# Notebook: an antibody Fv against a bacterial PIN domain nuclease

The target is a PIN domain nuclease from bacteria, possibly one domain of a longer protein. PIN domains are best known as enzymes that cut RNA. The binder is an antibody Fv, a heavy-chain and a light-chain variable domain.

Target sequence: MRILLDTHTFLWFIGGNPKLGNYARQVIENTENERLLSVVSLWEMSIKASIGKLRLNLTFPEILSKHIEGNAMKLLHIKPVHLDIVRSLPFHHKDPFDRLIIVQGQSENVLILSRDKVFDTYDKVQRIWEL

Starting design, the first reference: VH: EVQLVESGGGLVKPGGSLKLSCAASGFTDSPLGMSWVRQSPEKRLEWVATIFIILDEEYYPDSVKGRFTISRDNAKNTLYLQMSSLRSDDTAIYYCTRTVRRGVIFEYWGQGTILTVSS VL: DIVVTQSPKFMSTSAGDRVSITCKARQDDDYDVNWYQQKPGQSPKLLIYRTSERHTGVPDRFTGSGSGTDFTLTISSVQSEDVADYFCQQSSDEPVTFGAGTKLELK

A model of the two together, with the target as the first chain:
């Protein structure tokens, strides 16, 4: 199945944090799944680090080589169609990073792997997290 | 060939403080997590602290939260446990552990260092 | 805290016997168990992680199984070097906890 990770899910995975849970970890580790990460998540990480909200002991080149490429994950870039959709997206979230990730899930017809139940309030996107 | 060596244990009075160290050597990979696990005189094992290396995230059970601090020195490949407000039920052998696996798994263990808290 | 109950507390068996040690969690909550062996005078060492995965160098006679709330470590043919204490540990996003241990003796 095709799976788009949200930013927290990716961070918990690369950091080894058990908040990811066993089901979510198994979904990401299953090489039969296509695992996607949005470039929006990398941007969110950079901003959070710059304001002291995220301590990150790797450089972004190291994250790309060791954790994105090393896990055969694919980067999902922002397309103009994503930007058009987000213009009319309901404001269940105010976080611009989450809003773009949701739109990418809708537009690319992929499941979102996220613990955040607010994702369930949007049409045309499906969230998974646990059995 | 891989080795974890704990040090800094000893005899401390209740309310005292002590800092444990753990030197890692012989490993060819970077850890995802390092932990402290203690074993009481009754041989019961208890998780004490974990640090996840990439995001520098620390976790503690309620029994030690606010009294113990896990930290590390990346350059020296050394793990620390700063302990304060020590109590008699903190008496144990303290083991340093290391893993490259996701989750809380105690993959490699040191030999332990003994802490005795007694009046 | 998730309480895990380990049984039996003591086991006396003959070399070559098949033995099982159980670890029961109070609640089914998307977690695995890890198993550790501690020989007399030694530090614990990992045997089984994620319920059923043998750690490097662990003999084939050690198997882990289970799901939900019931987990088992099985030794298919006990050897004299298997005399040790055995501990299970639940692995969840809650604070991790260990079973009280099982002492395995020969005879």
């Amino acid at each position: 199945m095709r799976i788009l990770l949200d930013t927290h899910t990716f961070l918990w995975f690369i950091g080894g944090n058990p908040k990811l849970g066993n089901y979510a970890r198994q979904v990401i580790e299953n090489t039969e799944n296509e695992r996607l990460l949005s470039v929006v998540s990398l941007w969110e990480m950079s901003i959070k680090a710059s304001i002291g909200k995220l301590r990150l002991n790797l450089t972004f080149p190291e994250i790309l080589s060791k954790h994105i490429e090393g896990n055969a994950m694919k980067l999902l870039h922002i397309k103009p169609v994503h930007l058009d959709i987000v213009r009319s997206l309901p404001f269940h979230h105010k976080d611009p990073f989450d809003r773009l990730i949701i739109v990418q899930g809708q537009s690319e017809n992929v499941l979102i792997l996220s613990r955040d139940k607010v994702f369930d309030t949007y049409d045309k996107v499906q969230r998974i997290w646990e059995l | 060939e891989v080795q974890l060596v704990e040090s800094g244990g000893g005899l401390v009075k209740p309310g005292g403080s002590l800092k444990l160290s753990c030197a890692a050597s012989g490993f060819t990979d970077s850890p995802l997590g390092m932990s402290w696990v203690r074993q009481s005189p009754e041989k019961r094992l208890e998780w004490v602290a974990t640090i996840f290396i990439i995001l520098d995230e620390e976790y503690y059970p309620d029994s030690v939260k606010g009294r113990f601090t896990i930290s590390r020195d990346n350059a020296k490949n050394t793990l620390y446990l700063q302990m304060s407000s020590l109590r008699s039920d903190d008496t144990a052998i303290y083991y340093c552990t290391r893993t490259v696996r996701r989750g809380v798994i105690f993959e490699y263990w040191g030999q332990g260092t003994i802490l005795t808290v007694s009046s | 805290d998730i309480v895990v109950t380990q049984s039996p507390k003591f086991m006396s068996t003959s070399a070559g016997d098949r033995v099982s040690i159980t670890c029961k969690a109070r609640q089914d909550d998307d977690y695995d168990v890890n198993w550790y062996q501690q020989k007399p005078g030694q530090s614990p060492k990992l045997l089984i992680y994620r319920t059923s995965e043998r750690h490097t160098g662990v003999p084939d006679r050690f198997t882990g199984s289970g799901s939900g709330t019931d987990f088992t470590l099985t030794i298919s043919s006990v050897q004299s070097e298997d005399v040790a204490d055995y501990f299970c540990q639940q692995s969840s996003d809650e604070p991790v906890t260990f079973g009280a241990g099982t002492k395995l003796e020969l005879k």

All structures here are computed, and so is every effect on binding, judged from how a structure prediction model rates the interface; nothing is measured. Numbering runs sequentially along each chain, not by an antibody scheme.

The site begins with the target's helical stretch Leu11 to Gly15, continues through the loop Gly16 to Gly21, and enters the helix carrying Asn22, Arg25 and Glu29. A second loop, Leu54 to Leu58, lies alongside. The surface is mixed: greasy at Leu11, Ile14, Pro18 and Leu20, positive at Lys19, Arg25 and Arg55, negative at Glu29.

Each step mutates the current reference, which changes only when a variant is predicted to be better.

## 1. Leucine in place of light-chain Asp93

Asp93 sits in the third light-chain loop (CDR-L3) and packs against target Lys19.

Note: this mutation is expected to strengthen the complex with the target. The variant becomes the reference.

Leu93 now packs on target Pro18, and heavy-chain Tyr59 gains a hydrogen bond to Lys19. The likely reason is that an aliphatic side chain suits proline better than a charged one does.

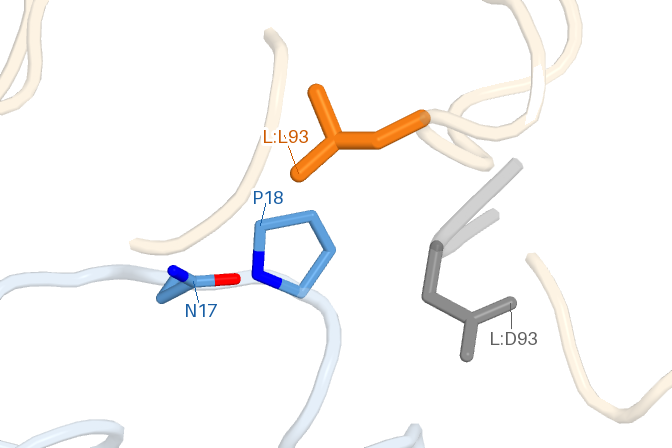
Light-chain Asp93 (gray) and its replacement leucine (orange) near target Asn17 and Pro18 (blue), with the old binder laid onto the new pose. Each close-up shows one of several predicted models, with close polar atoms joined by dashes; a bond that most other predictions lack is treated as absent in the text.

## 2. Proline in place of heavy-chain Arg102

Arg102 is in CDR-H3. Its side chain hydrogen-bonds to the backbone of target Phe13, packs on Phe13 and Gly16, and forms a salt bridge with Glu29.

Variant with Pro102 -> predicted affinity parity. The reference stays.

Pro102 packs only on target Arg25. The salt bridge is gone, but heavy-chain Ile54 and Leu55 pick up packing on Gly15 and Leu56, and Asp56 gains a hydrogen bond to Asn57. These gains may offset the loss.

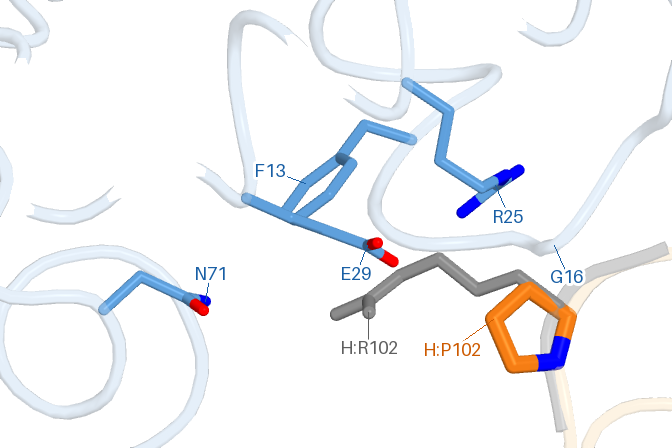
Heavy-chain Arg102 replaced by proline, with target Phe13, Gly16, Arg25, Glu29 and Asn71.

## 3. Arginine in place of heavy-chain Ile53, with methionine in place of light-chain Asp30

Ile53, in CDR-H2, gives a backbone hydrogen bond to target Asn57. Asp30, in CDR-L1, uses its side chain to hydrogen-bond to the backbone of Asn22 and Tyr23, and packs on Asn22.

The interface with the target after this pair of mutations is predicted to be far less stable. The reference stays.

The model does not settle on a reliable placement, so there are no new contacts to read. Methionine cannot replace the hydrogen bonds of the aspartate side chain, which may contribute, but the pair leaves the two effects unseparated.

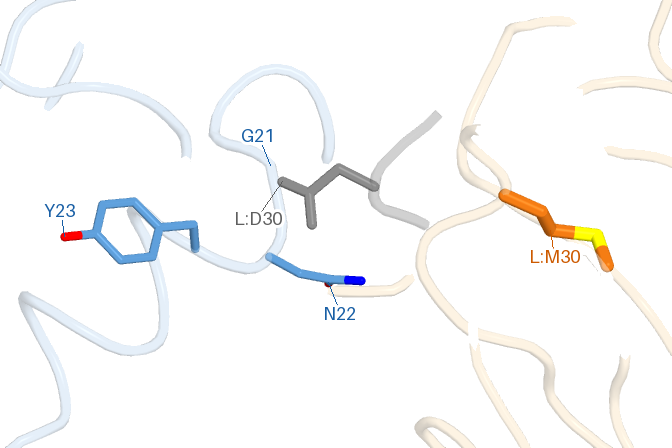
Light-chain Asp30 replaced by methionine, with target Gly21, Asn22 and Tyr23; the variant is laid onto the earlier design's pose.

## 4. Phenylalanine in place of heavy-chain Leu32, with alanine in place of light-chain Ser91

Leu32, in CDR-H1, lightly touches target Ile14, Gly15 and Gly16. Ser91, in CDR-L3, grazes Pro18.

It seems that this pair, placed in the reference, is inconsequential for predicted binding. The reference stays.

Phe32 packs more fully on the same three residues, while Ala91 still only grazes Pro18. The larger ring finds more surface, yet no predicted benefit follows, and the contacts do not say why.

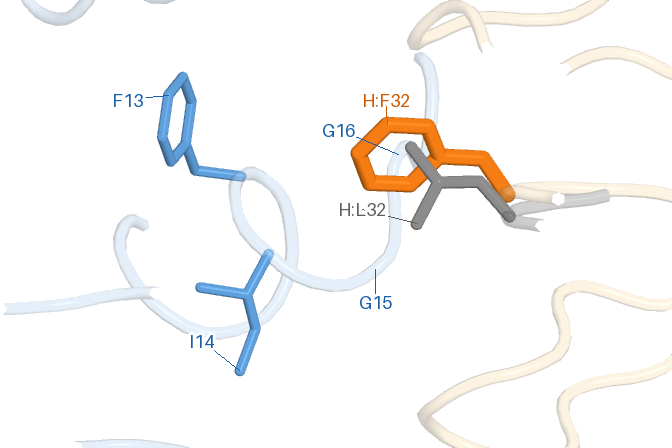
Heavy-chain Leu32 replaced by phenylalanine, with target Phe13, Ile14, Gly15 and Gly16.

## 5. Threonine in place of heavy-chain Leu55, with lysine in place of light-chain Tyr31

Leu55, in CDR-H2, packs on target Leu11. Tyr31, in CDR-L1, only brushes Asn22.

Given these two mutations, the variant is expected to surpass the reference in binding the target. It becomes the new reference.

Thr55 makes only light contact with Leu11 and the loop from Leu54 to Asn57, and Lys31 still only brushes Asn22. Nearby, heavy-chain Ile54 gains packing on Gly15, Asp56 a hydrogen bond to Asn57, and light-chain Asp30 packing on Gly21. The improvement may come from these neighbors, but neither mutation can be credited alone.

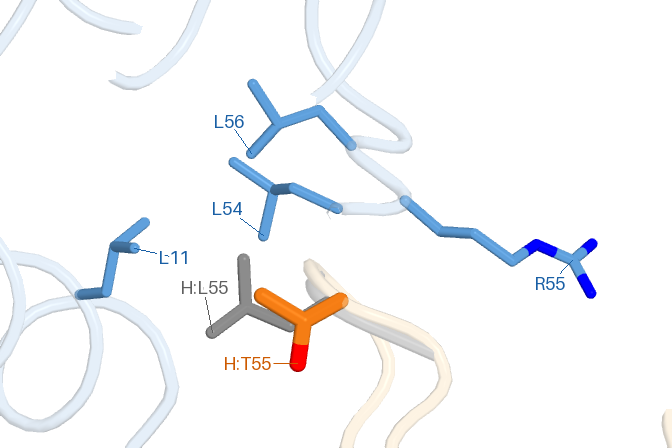
Heavy-chain Leu55 replaced by threonine, with target Leu11, Leu54, Arg55 and Leu56.

## 6. Tyrosine in place of light-chain His55, with aspartate in place of light-chain Leu93

His55, in CDR-L2, has no steady contact with the target. Leu93 packs on Pro18.

Note: this pair is expected to weaken the complex with the target. The reference stays.

Tyr55 finds no steady contact either. Asp93 leaves Pro18 and lies loosely near Lys19 and Arg115, and heavy-chain Arg102 loses its packing on Arg25. The lost contact with proline is the likelier cause, in line with step 1, though the pair does not prove it.

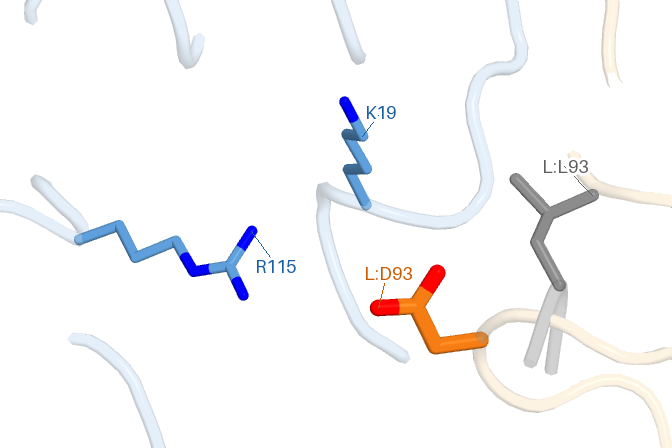
Light-chain Leu93 replaced by aspartate, with target Lys19 and Arg115; the old binder is laid onto the new pose.

## 7. Tryptophan in place of heavy-chain Arg102, with isoleucine in place of light-chain Leu93

Arg102 hydrogen-bonds to the backbone of Phe13, packs on Phe13, Gly16 and Arg25, and pairs with Glu29. Leu93 packs on Pro18.

Variant with Trp102 and Ile93 -> predicted affinity gain. It becomes the new reference.

Trp102 keeps a side-chain hydrogen bond to the backbone of Phe13 and packs on Gly16, Asn17, Pro18, Leu20 and Arg25. Ile93 packs on Pro18 and Lys19. A few neighboring contacts disappear, including light-chain Arg50 on Arg25. A broad aromatic surface probably covers this patch better than arginine, but this step alone does not separate the two mutations.

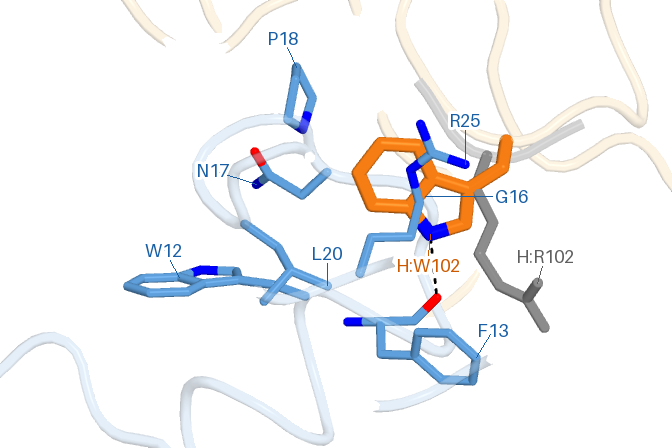
Heavy-chain Arg102 replaced by tryptophan, with target Trp12, Phe13, Gly16, Asn17, Pro18, Leu20 and Arg25.

## 8. Histidine in place of heavy-chain Gly103

Gly103, beside Trp102 in CDR-H3, shares a backbone-to-backbone hydrogen bond with target Gly16.

The interface with the target after this mutation is predicted to be far less stable. The reference stays.

His103 keeps that bond and adds packing on Pro18 and a hydrogen bond to Asn22. Meanwhile, light-chain Asp30 loses its backbone bond to Asn22, and Lys31 loses its hydrogen bond and packing at Pro18. The added bulk may displace the light chain here.

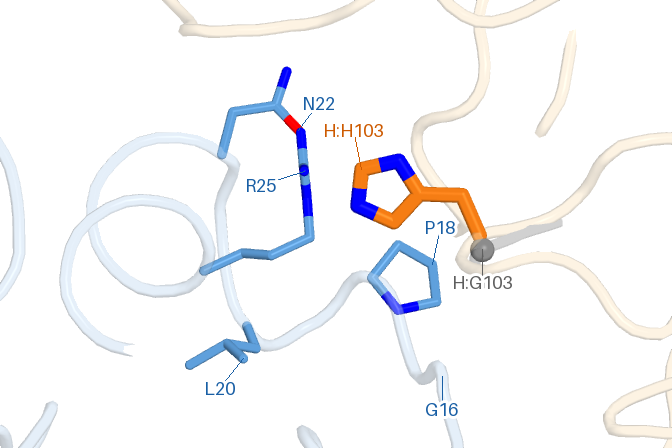
Heavy-chain Gly103 replaced by histidine, with target Gly16, Pro18, Leu20, Asn22 and Arg25.

## 9. Leucine in place of heavy-chain Ile54, with threonine in place of light-chain Lys31

Ile54 packs on Ile14 and Leu58 and shares a backbone-to-backbone hydrogen bond with Asn57. Lys31 hydrogen-bonds to the backbone of Pro18 and packs on it.

It seems that this pair, placed in the reference, is inconsequential for predicted binding. The reference stays.

Leu54 keeps those contacts and adds Gly15 and Leu56. Thr31 only grazes Pro18 and Asn22. Greasy contact gained at one position may balance polar contact lost at the other.

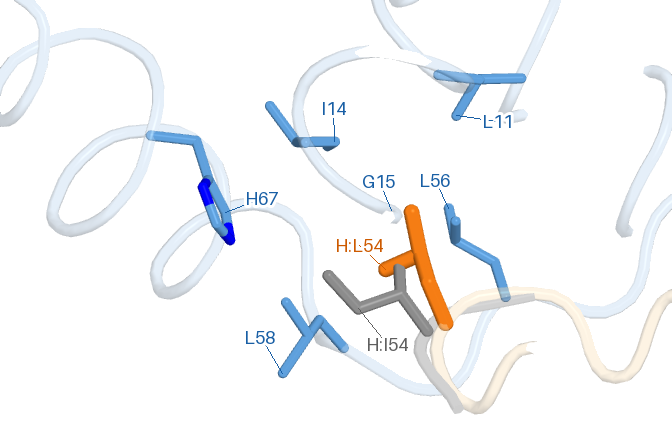
Heavy-chain Ile54 replaced by leucine, with target Leu11, Ile14, Gly15, Leu56, Leu58 and His67.

## 10. Glutamine in place of heavy-chain Trp102

Trp102 has the contacts described in step 7: a hydrogen bond to the backbone of Phe13 and packing from Gly16 to Leu20 and on Arg25.

Given this mutation, the variant is expected to fall short of the reference in binding the target. The reference stays.

Gln102 hydrogen-bonds to the backbone of Trp12 and Asn17 and packs on Phe13, Gly16 and Arg25, but no longer reaches Pro18 or Leu20. Extra polar bonds seem not to make up for the lost aromatic surface.

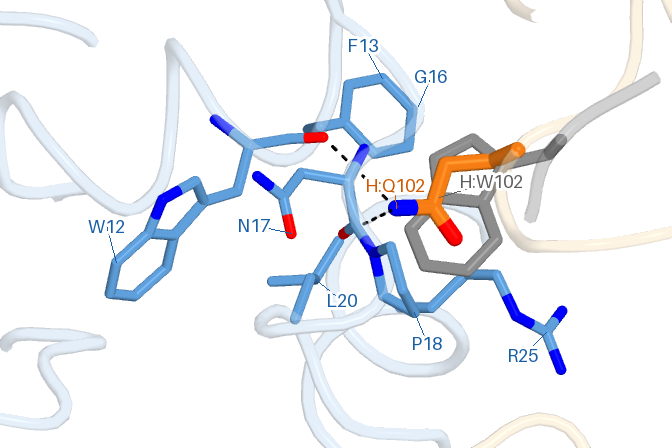
Heavy-chain Trp102 replaced by glutamine, with target Trp12, Phe13, Gly16, Asn17, Pro18, Leu20 and Arg25.

## 11. Arginine in place of heavy-chain Trp102

The same tryptophan contacts are at stake, this time with Ile93 held fixed.

Note: this mutation is expected to weaken the complex with the target. The reference stays.

Arg102 recovers the salt bridge with Glu29 and packs on Phe13 and Gly16, but loses Asn17, Pro18, Leu20 and Arg25. Because only this residue changes, the step isolates a predicted advantage of tryptophan over arginine.

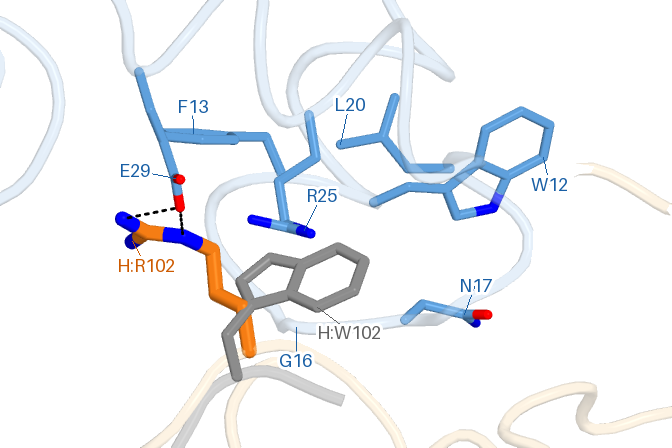
Heavy-chain Trp102 replaced by arginine, with target Trp12, Phe13, Gly16, Asn17, Leu20, Arg25 and Glu29.

## 12. Proline in place of heavy-chain Trp102

Trp102 again starts with its hydrogen bond to Phe13 and its wide packing.

Variant with Pro102 -> predicted affinity loss. The reference stays.

Pro102 packs on Arg25 alone. It matched arginine in step 2, but against tryptophan it gives up far more surface, which probably explains the difference.

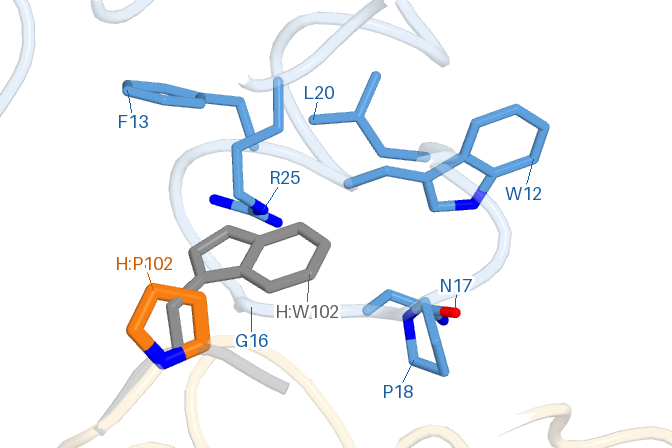
Heavy-chain Trp102 replaced by proline, with target Trp12, Phe13, Gly16, Asn17, Pro18, Leu20 and Arg25.

## 13. Tryptophan in place of heavy-chain Ile54, with tyrosine in place of light-chain Ile93

Ile54 packs on Ile14 and Leu58 and bonds to Asn57 through its backbone. Ile93 packs on Pro18 and Lys19.

The interface with the target after this pair of mutations is predicted to be far less stable. The reference stays.

No dependable placement emerges, so new contacts cannot be read. Both replacements are bulkier, and crowding is possible, but the blame cannot be divided.

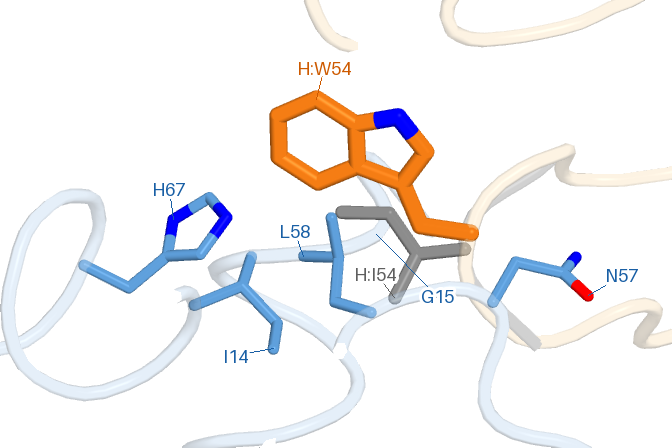
Heavy-chain Ile54 replaced by tryptophan, with target Ile14, Gly15, Asn57, Leu58 and His67.

## 14. Glutamine in place of heavy-chain Thr55, with tyrosine in place of heavy-chain Trp102

Thr55 lightly touches Leu11 and the Leu54 to Asn57 loop. Trp102 has its usual broad contacts.

It seems that this pair, placed in the reference, is strongly unfavorable to predicted binding. The reference stays.

Gln55 packs on Leu11 and Leu54. Tyr102 keeps all of tryptophan's packing but hydrogen-bonds to the backbone of Asn17 instead of Phe13. The contacts do not explain so large a drop.

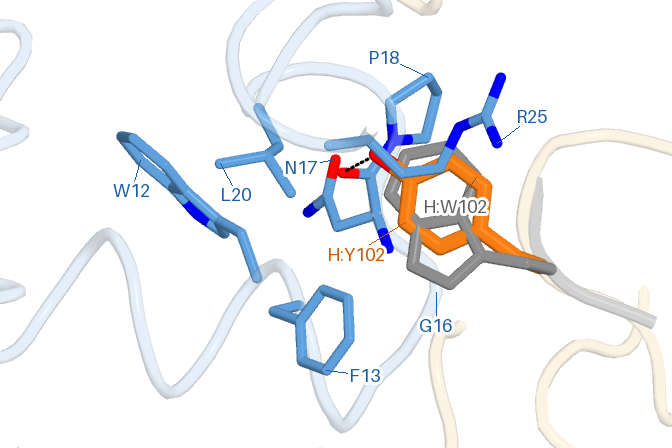
Heavy-chain Trp102 replaced by tyrosine, with target Trp12, Phe13, Gly16, Asn17, Pro18, Leu20 and Arg25.

## The best design

The overall best is the variant from step 7, predicted to bind far better than the starting design. It carries heavy-chain Thr55 and Trp102, and light-chain Lys31 and Ile93.

Final design: VH: EVQLVESGGGLVKPGGSLKLSCAASGFTDSPLGMSWVRQSPEKRLEWVATIFIITDEEYYPDSVKGRFTISRDNAKNTLYLQMSSLRSDDTAIYYCTRTVRWGVIFEYWGQGTILTVSS VL: DIVVTQSPKFMSTSAGDRVSITCKARQDDDKDVNWYQQKPGQSPKLLIYRTSERHTGVPDRFTGSGSGTDFTLTISSVQSEDVADYFCQQSSIEPVTFGAGTKLELK

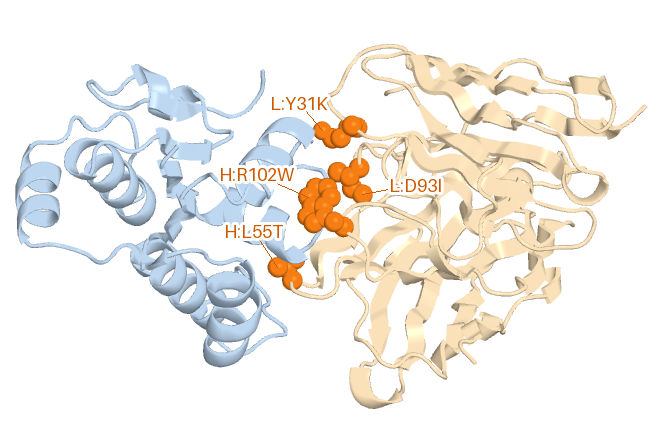
The whole final complex, with the target in pale blue, the binder in pale orange, and the side chains that differ from the start as orange spheres.

## What this target wants from a binder

The predictions favor a broad aromatic side chain at heavy-chain 102, lying over Gly16 to Leu20 and Arg25. Tryptophan is preferred to arginine, glutamine and proline; tyrosine fails only alongside Gln55, so its own effect is open. Next to it, position 103 favors glycine, and histidine is costly.

At light-chain 93, facing Pro18, an aliphatic residue is favored and aspartate is best avoided. Leucine and isoleucine are not compared in isolation, and tyrosine is tested only in a failing pair.

Heavy-chain 54 favors a medium-sized greasy residue against Ile14 and Leu58. Isoleucine serves, leucine appears tolerated, and tryptophan is a risk. Keeping heavy-chain Ile53 and light-chain Asp30 is the cautious choice, since changing both together is very damaging. Thr55 and Lys31 help as a pair, with their shares unknown.

The charge pairs of heavy-chain Asp56 with Arg55, light-chain Asp32 with Arg25, and light-chain Arg50 with Glu29 persist in the best design. They look worth keeping, though no step tests them.